# Binder edits against a Streptosporangiales kinase

The target is a non-specific serine/threonine protein kinase from Streptosporangiales.

Target sequence: MRQLGSGGQGSVYLAKGPNGESVAVKVLHGRLVGGPGQRERFLREAEMARRVRPFATARILDAGVVDDLVYIVTEYVPGPSLAKLVYEQGPRNGDSLTRLAIGTIAALKGIHAAGIVHRDFKPANVLLGPDGPRVIDFGVAGALDRMAMASADNLRGTLPYMSPEQISGERVGPASDIFSWASTMLYGATGRDAFEGGSLPQVHRMLVSHHPDLSVLPPALRGAVERCLAKDPRHRPTAAEVMMAITS

Starting binder: SKLEIYVEVDPDPSDDPNTRRVAIPFVIGNLTIELESNAKILGTAPDGTLRLRVPVQDPGDPAPYYVEIDVPKSKIGKPIPVPKSELKKA

Predicted starting complex, target first:
């Protein structure tokens, strides 16, 4: 079976292109709401995202509509997600975690330079391919998933990786991804959600007030991750500043 | 372009004698998505024609769908087109 995943408004499939190349295809369930105007906006946004070639991402290769079925084509990344790998094999060690941090922050730098906010950065959206980590589901692809009201399972996997401003319904920008990145690094280091809770109010409380223990992180990451977890988004570093801090 | 759905019955029998593996190619533009399904054998005619109930996922609708088809022995292993209008909700 070549279905790679399913969300409320769409499913992801492994597909073959005309030259036999493997690609991932995300297909929106149901009809495009709002008719031709919304379809054109979607295609325009997908074309803008297609022009972006961020380091360490699964690039958007195409997007289109067939019989009112909306789809997005991306690179296929063979390999497990960070969520799956850590669940099955345990936390990442210092060198492996540092390489993960460098690859993923470089991806966010490229995404943000293109004017895109990921909004759903989490361990499940980091794939560990043969050439290192690849960030998936940014931009229009991720927006379609978020527009679907998530099932209880989607909320459980998403809520702990939101930023404080995101879960509070406040303005969300690139700094939200920086917080989510830091939370993802802590998952890589510990095998646990840094802001875990059994309910939405509990996770919200953790996100706005909890300061996780950073001693498990390699020394090169601790200062950067601490700043990334500032509760006020204005006090967080940019992706470029994080990359510089880690690689200095 | 148009979404095309096919059903292709695997020539090899399943371990479960009441089911049959089925490939379901979907053609979207220049891409092919090949899904798998386990069809229920509803009956077998004396000439070897299989009556199958085939679960089919409609890519545009997460609800479960199926089609009931008769597959002659000569069509096993060959793609059989299924109009989207023939899909039924399970």
């Amino acid at each position: 079976m070549r279905q790679l995943g399913s969300g409320g408004q769409g499913s992801v499939y492994l597909a073959k292109g005309p030259n036999g190349e493997s690609v991932a295809v995300k297909v929106l369930h149901g009809r495009l709401v709002g008719g031709p105007g919304q379809r054109e906006r979607f295609l325009r946004e997908a074309e803008m995202a297609r022009r972006v070639r961020p380091f360490a991402t699964a690039r958007i290769l195409d997007a289109g509509v067939v019989d009112d079925l909306v789809y997005i084509v991306t690179e296929y990344v063979p390999g497990p997600s960070l969520a799956k790998l850590v669940y099955e094999q345990g936390p990442r060690n210092g060198d492996s975690l540092t390489r993960l941090a460098i690859g993923t922050i470089a991806a966010l730098k490229g995404i943000h330079a293109a004017g895109i906010v990921h909004r759903d950065f989490k361990p499940a959206n980091v794939l560990l391919g043969p050439d290192g980590p690849r960030v998936i589901d940014f931009g229009v692809a991720g927006a379609l998933d978020r527009m679907a009201m998530a099932s209880a399972d989607n909320l459980r996997g998403t809520l702990p990786y939101m930023s404080p401003e995101q879960i509070s319904g406040e303005r969300v920008g690139p700094a939200s991804d920086i917080f989510s990145w830091a939370s993802t690094m802590l998952y890589g280091a510990t095998g646990r959600d840094a802001f875990e809770g059994g309910s939405l109010p509990q996770v919200h409380r953790m996100l706005v007030s909890h300061h996780p223990d950073l001693s498990v992180l390699p020394p090169a990451l601790r200062g950067a991750v601490e700043r990334c977890l500032a509760k006020d988004p204005r006090h967080r570093p940019t992706a470029a500043e994080v990359m510089m801090a880690i690689t200095s | 372009s148009k979404l095309e759905i096919y059903v292709e019955v695997d020539p090899d029998p399943s371990d479960d004698p009441n089911t049959r593996r089925v490939a379901i190619p979907f053609v979207i533009g220049n891409l092919t998505i090949e899904l798998e399904s386990n069809a229920k054998i509803l009956g077998t005619a004396p000439d070897g024609t299989l009556r199958l109930r085939v679960p089919v996922q409609d890519p545009g609708d997460p609800a479960p769908y199926y089609v009931e088809i008769d597959v002659p022995k000569s069509k096993i292993g060959k793609p059989i087109p299924v109009p989207k209008s023939e899909l039924k909700k399970a």

Every complex described here is a computed model, and the binding outcomes drawn from it are predictions, not measurements.

## 1. What does N30->H + Q57->L do to the starting binder?

Prediction: The mutant ranks far lower than the start, which remains the baseline. In the binder's loops, N30 rests against target P18 and Q57 hydrogen-bonds to target Y13. Leucine's side chain cannot make that bond, a possible cost, but the mutant cannot be placed reliably on the target.

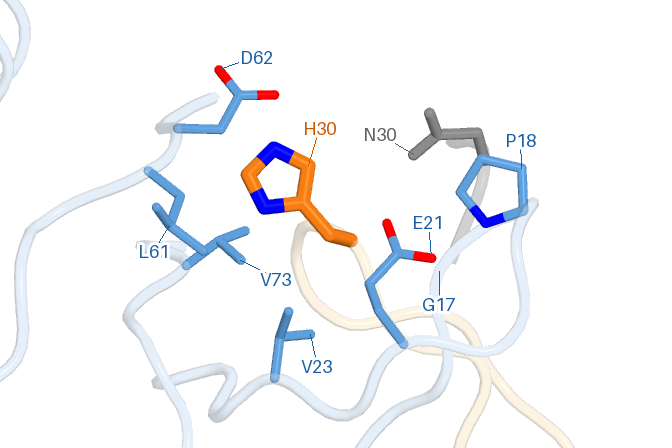
N30->H is overlaid on the baseline pose near target P18, with the old side chain gray, the new one orange and target residues blue. Only one of the repeated predictions is pictured each time, with dashes for its possible hydrogen bonds; some don't hold up in repeat predictions, and the text doesn't count them.

## 2. How does L31->Q + Q57->L fare?

Prediction: Predicted affinity is much lower. Binder L31, in strand 3, makes a hydrophobic contact with target V73, while the mutant has no dependable pose. Both mutants so far share Q57->L, which casts suspicion on it without isolating it.

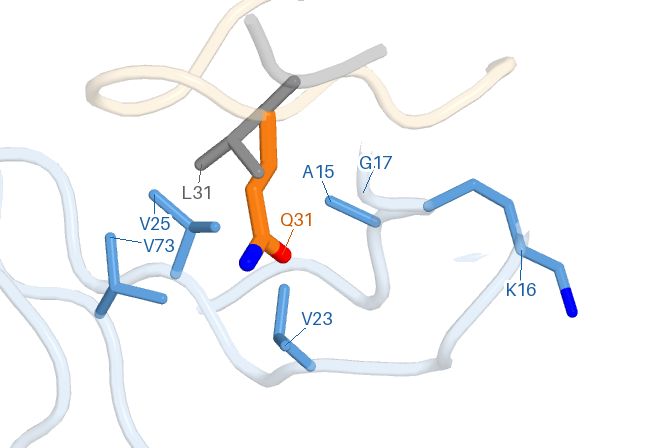
L31->Q is overlaid on the baseline pose beside target V23, V25 and V73.

## 3. What follows from S1->A + P62->N?

Prediction: The rank is essentially unchanged, and the baseline stays. Binder position 1 only grazes target V66 and D67 either way. Loop position 62 trades packing on target H29 for a hydrogen bond to the target G7 backbone. Binder L3 gains contact with target L69 while binder G60 loses its backbone bond to target G30, so the changes may cancel.

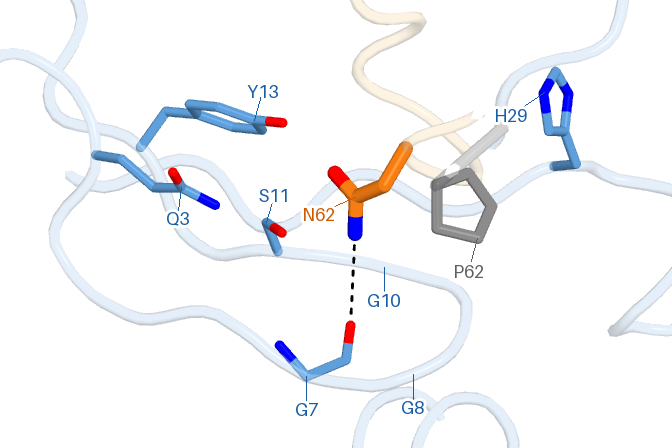
P62->N is shown with target G7 and H29.

## 4. Where does I33->V + G60->P rank?

Prediction: It ranks lower. In the baseline, strand 3 residue I33 lies against target Y13, and binder G60 bonds to the target backbone. Valine is shorter and proline restricts the loop, so either could be responsible, though the mutant's placement is uncertain.

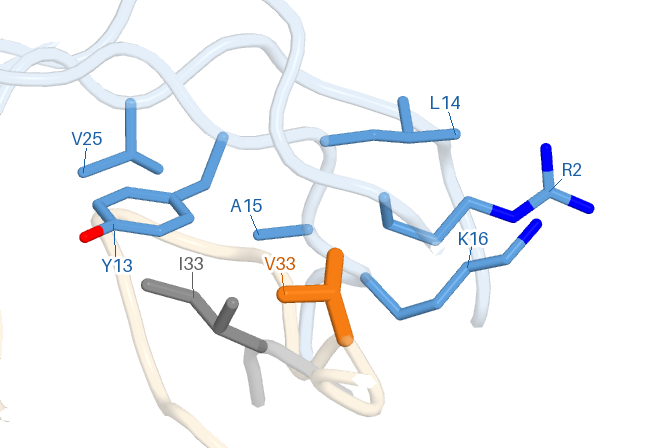
I33->V is overlaid on the baseline pose near target Y13, A15 and V25.

## 5. What is the effect of I28->M + G60->Y?

Prediction: This pair gives far lower predicted affinity. Binder I28, in strand 2, sits against target V66 and Y71. Flexible methionine may fit there less well than branched isoleucine, or tyrosine may disturb the binder's G60 loop. No reliable pose settles the matter.

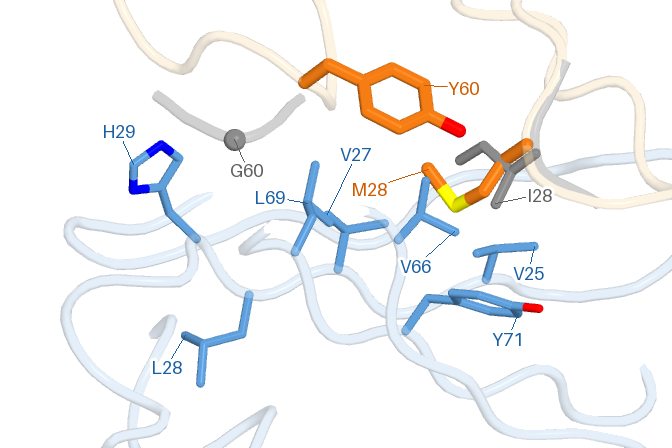
I28->M + G60->Y is shown with target H29, V66 and Y71.

## 6. How does K2->R + L31->S compare?

Prediction: The mutant ranks far higher and becomes the baseline. Binder position 2 stays at the fringe, near target V66. Binder S31 gives up leucine's packing on target V73 and only brushes that patch. Meanwhile, binder L3 exchanges its backbone bond to target D67 for packing against target V66 and L69, and binder I28 also reaches L69. The binder may settle more favorably, but neither edit can be credited alone.

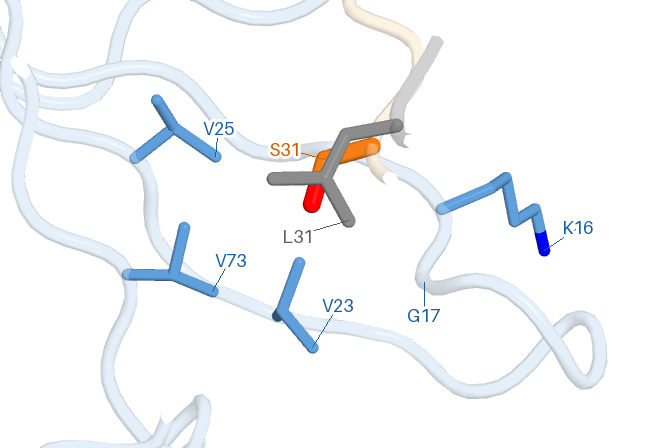
L31->S is shown among target K16, G17, V23, V25 and V73.

## 7. What happens with L3->Y + P59->I?

Prediction: Modelled affinity is lower than the new baseline's. Binder L3 lies against target V66, D67 and L69, whereas the bulkier tyrosine finds no lasting contact. At loop position 59, isoleucine keeps proline's contact with target Y13 but loses target V27. Binder I28 also leaves target L69, so reduced hydrophobic packing is a plausible cause.

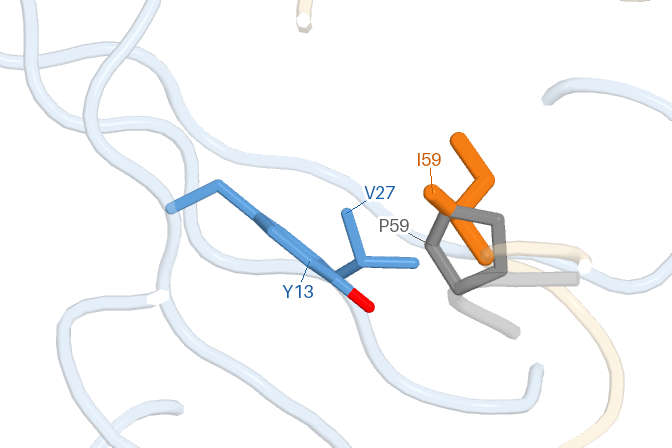
P59->I is shown beside target Y13 and V27.

## 8. What does R2->K + G29->P do?

Prediction: It ranks far lower, with no trustworthy pose. Lysine simply restores the starting residue at a peripheral site. Binder G29 hardly meets target Y71, but it sits in the loop joining strands 2 and 3, where proline may forbid a backbone shape that glycine allows.

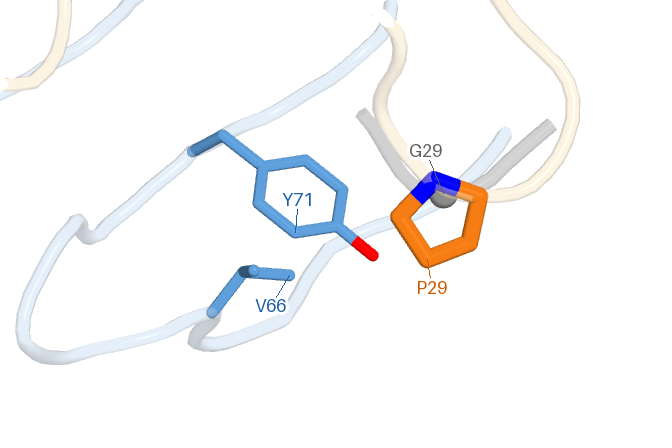
G29->P is shown near target V66 and Y71.

## 9. How does E36->F + D61->L perform?

Prediction: Expected affinity is lower. Phenylalanine in strand 3 packs against target M1, which glutamate only skims, and binder position 61 has no stable contact before or after. Binder L3 loses its packing on target V66, D67 and L69, which may outweigh the gain.

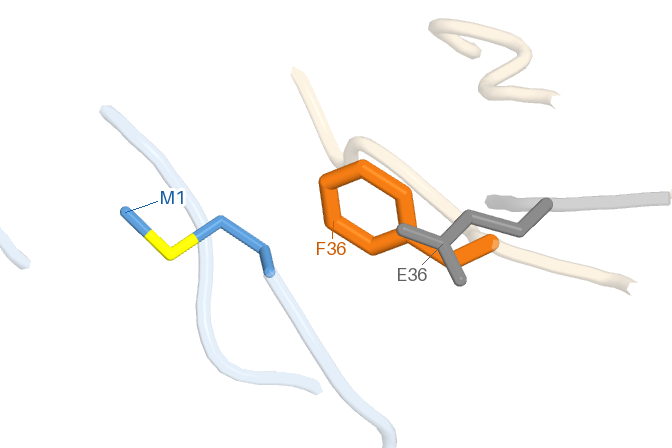
E36->F is shown next to target M1.

## 10. What comes of L3->G + E34->R?

Prediction: The mutant ranks lower. Glycine removes the binder side chain that covers target V66, D67 and L69, and binder P59 loses target V27. Arginine in strand 3 meets target M1 more fully than glutamate does, apparently without making up for those losses.

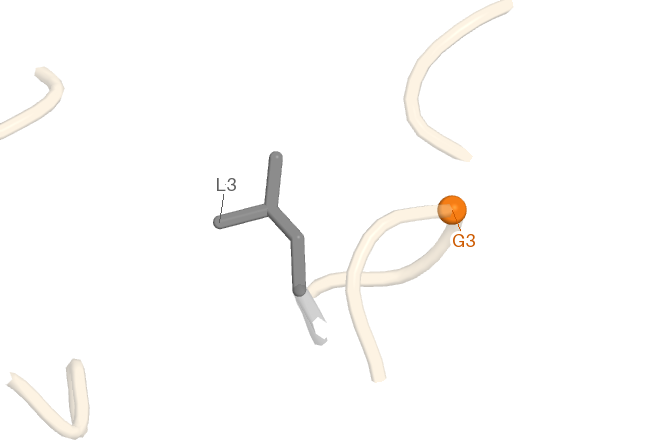
L3->G is shown with the old binder overlaid on the new pose and no target residue close enough to draw.

## 11. Where does I28->L + P59->F land?

Prediction: Computed affinity is far lower. Binder I28 contacts target L69 and Y71, and binder P59 contacts target Y13 and V27. Both replacements are hydrophobic, suggesting that shape matters at one or both sites, although the new contacts cannot be assigned.

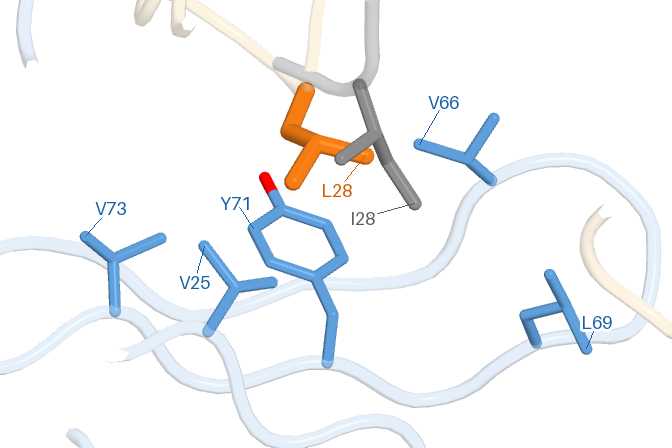
I28->L is shown with target V66, L69 and Y71.

## 12. What about T32->Y + I33->L?

Prediction: This mutant ranks much lower, and its pose is unresolved. Binder T32 pairs backbone to backbone with target K16, while binder I33 nestles against target Y13, A15 and V25. Threonine and isoleucine are beta-branched and favor strands, so replacing both may loosen this pairing.

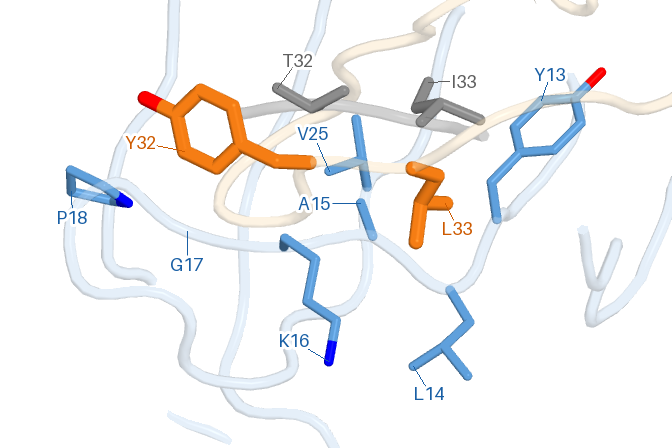
T32->Y + I33->L is overlaid on the baseline pose along target Y13, A15 and K16.

## 13. How does F26->Y + G29->P turn out?

Prediction: Predicted affinity falls far below the baseline's. Binder F26, in strand 2, leans on target L69, and tyrosine adds a polar hydroxyl near that nonpolar contact. No convincing pose emerges, but a second large drop involving G29->P hints that the loop tolerates proline poorly.

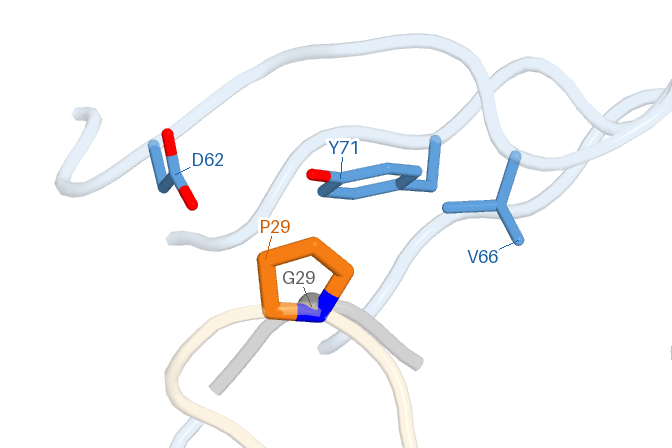
G29->P is shown with target D62, V66 and Y71.

## 14. What results from E34->R + E36->A?

Prediction: The rank is far lower, and the mutant's placement is unreliable. Both binder glutamates lightly touch target M1, and E34 also grazes target R2. Such faint contacts do not explain the drop, though losing two negative charges and adding a positive one near that arginine may contribute.

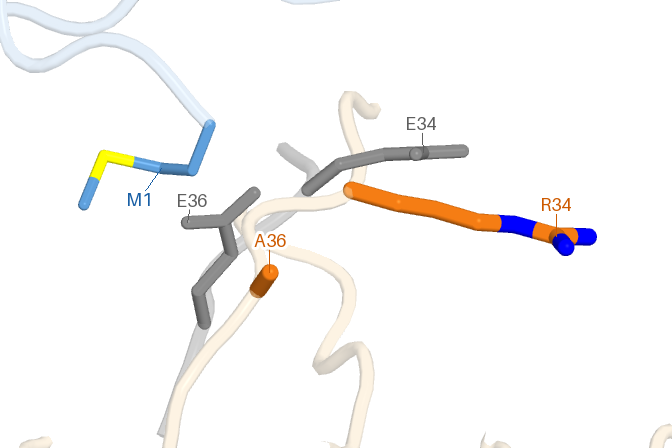
E34->R + E36->A is overlaid on the baseline pose beside target M1.

## 15. What is the effect of S31->Y + D58->I?

Prediction: Predicted affinity is higher, and both edits carry forward into the baseline. Where serine scarcely reaches the target, binder Y31 packs against target G17, P18, V23, D62, Y71 and V73 and hydrogen-bonds to D62. A ring tipped with a hydroxyl suits this largely nonpolar patch and its acidic residue. Binder position 58 makes no steady contact either way, so tyrosine is the likelier contributor, though it is not tested alone.

Elsewhere, the backbones of binder L3 and G60 gain hydrogen bonds to target D67 and Y13, respectively, while binder L3 and I28 shed some packing.

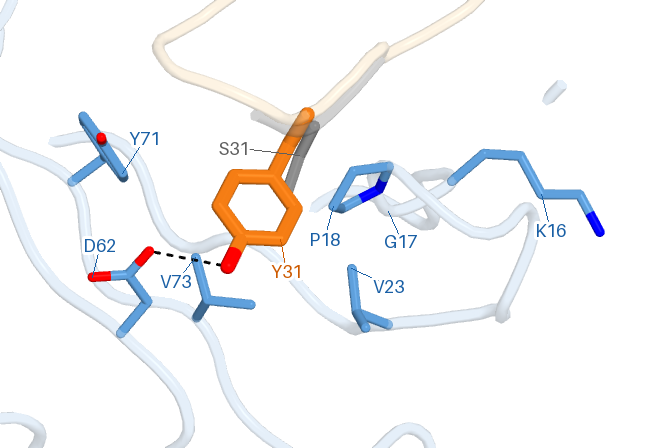
S31->Y is shown among target P18, V23, D62, Y71 and V73.

## 16. How does R2->I + Y31->W fare?

Prediction: It ranks lower. Tryptophan keeps a hydrogen bond to target D62 but loses target P18 and Y71, suggesting that the larger ring fits less well. Binder I2 lacks even arginine's light contacts. Binder N30 also leaves target P18 and binder L3 loses its bond to target D67, although binder I28 regains target L69.

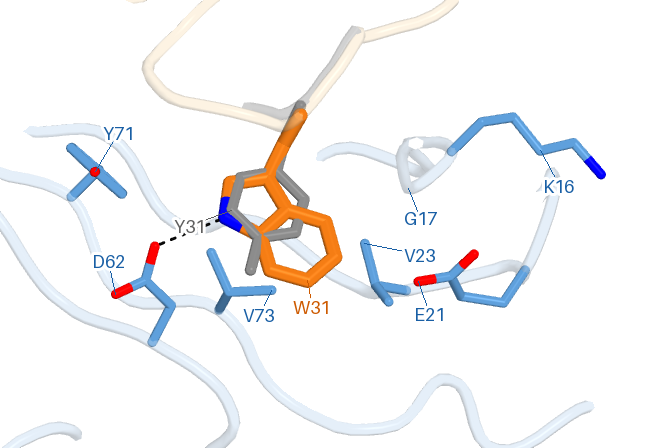
Y31->W is shown with target V23, D62, Y71 and V73.

## 17. What happens with T32->E + G60->Y?

Prediction: Modelled affinity is lower. Binder E32 preserves the backbone bond to target K16. Binder Y60 packs against target V27, L28, H29 and L69, but glycine's backbone bond to target Y13 disappears. Binder L3 loses its bond to target D67, while binder I28 gains target L69. The added packing may not repay the lost bonds, or glutamate may suit the strand less well.

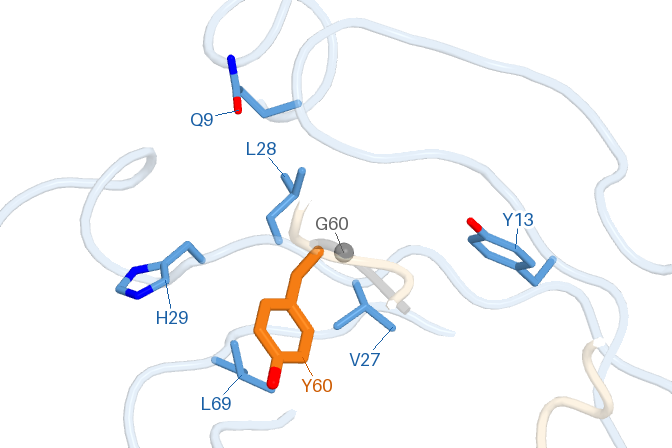
G60->Y is shown near target Y13, V27, L28, H29 and L69.

## Which design ranks highest overall?

Mutant 15 does, with predicted affinity far above the start's and a confidently modelled interface. Its net edits are K2->R + L31->Y + D58->I.

Final binder: SRLEIYVEVDPDPSDDPNTRRVAIPFVIGNYTIELESNAKILGTAPDGTLRLRVPVQIPGDPAPYYVEIDVPKSKIGKPIPVPKSELKKA

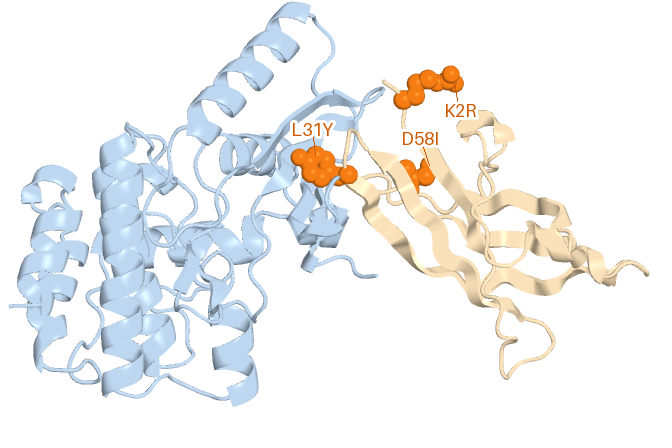
The final complex shows the target in pale blue and the binder in pale orange, with side chains that differ from the start as orange spheres.

## What does this target want from a binder?

The predictions favor a binder strand that pairs with the target K16 backbone through T32, next to a tyrosine at position 31 that covers the patch around target V23 and V73 and bonds to target D62. They also favor compact hydrophobic side chains: binder I28 against target V66 and Y71, and binder I33, L35 and P59 around target Y13. Binder L3 and G60 add backbone hydrogen bonds, and binder N30 rests on target P18.

Because the edits come in pairs, individual cautions are tentative. The predictions disfavor replacing binder G29 or G60 with proline, G60 with tyrosine, Q57 with leucine or Y31 with tryptophan, as well as giving up L3 or the glutamates at 34 and 36. Extra bulk that gains one contact while costing others tends to rank lower.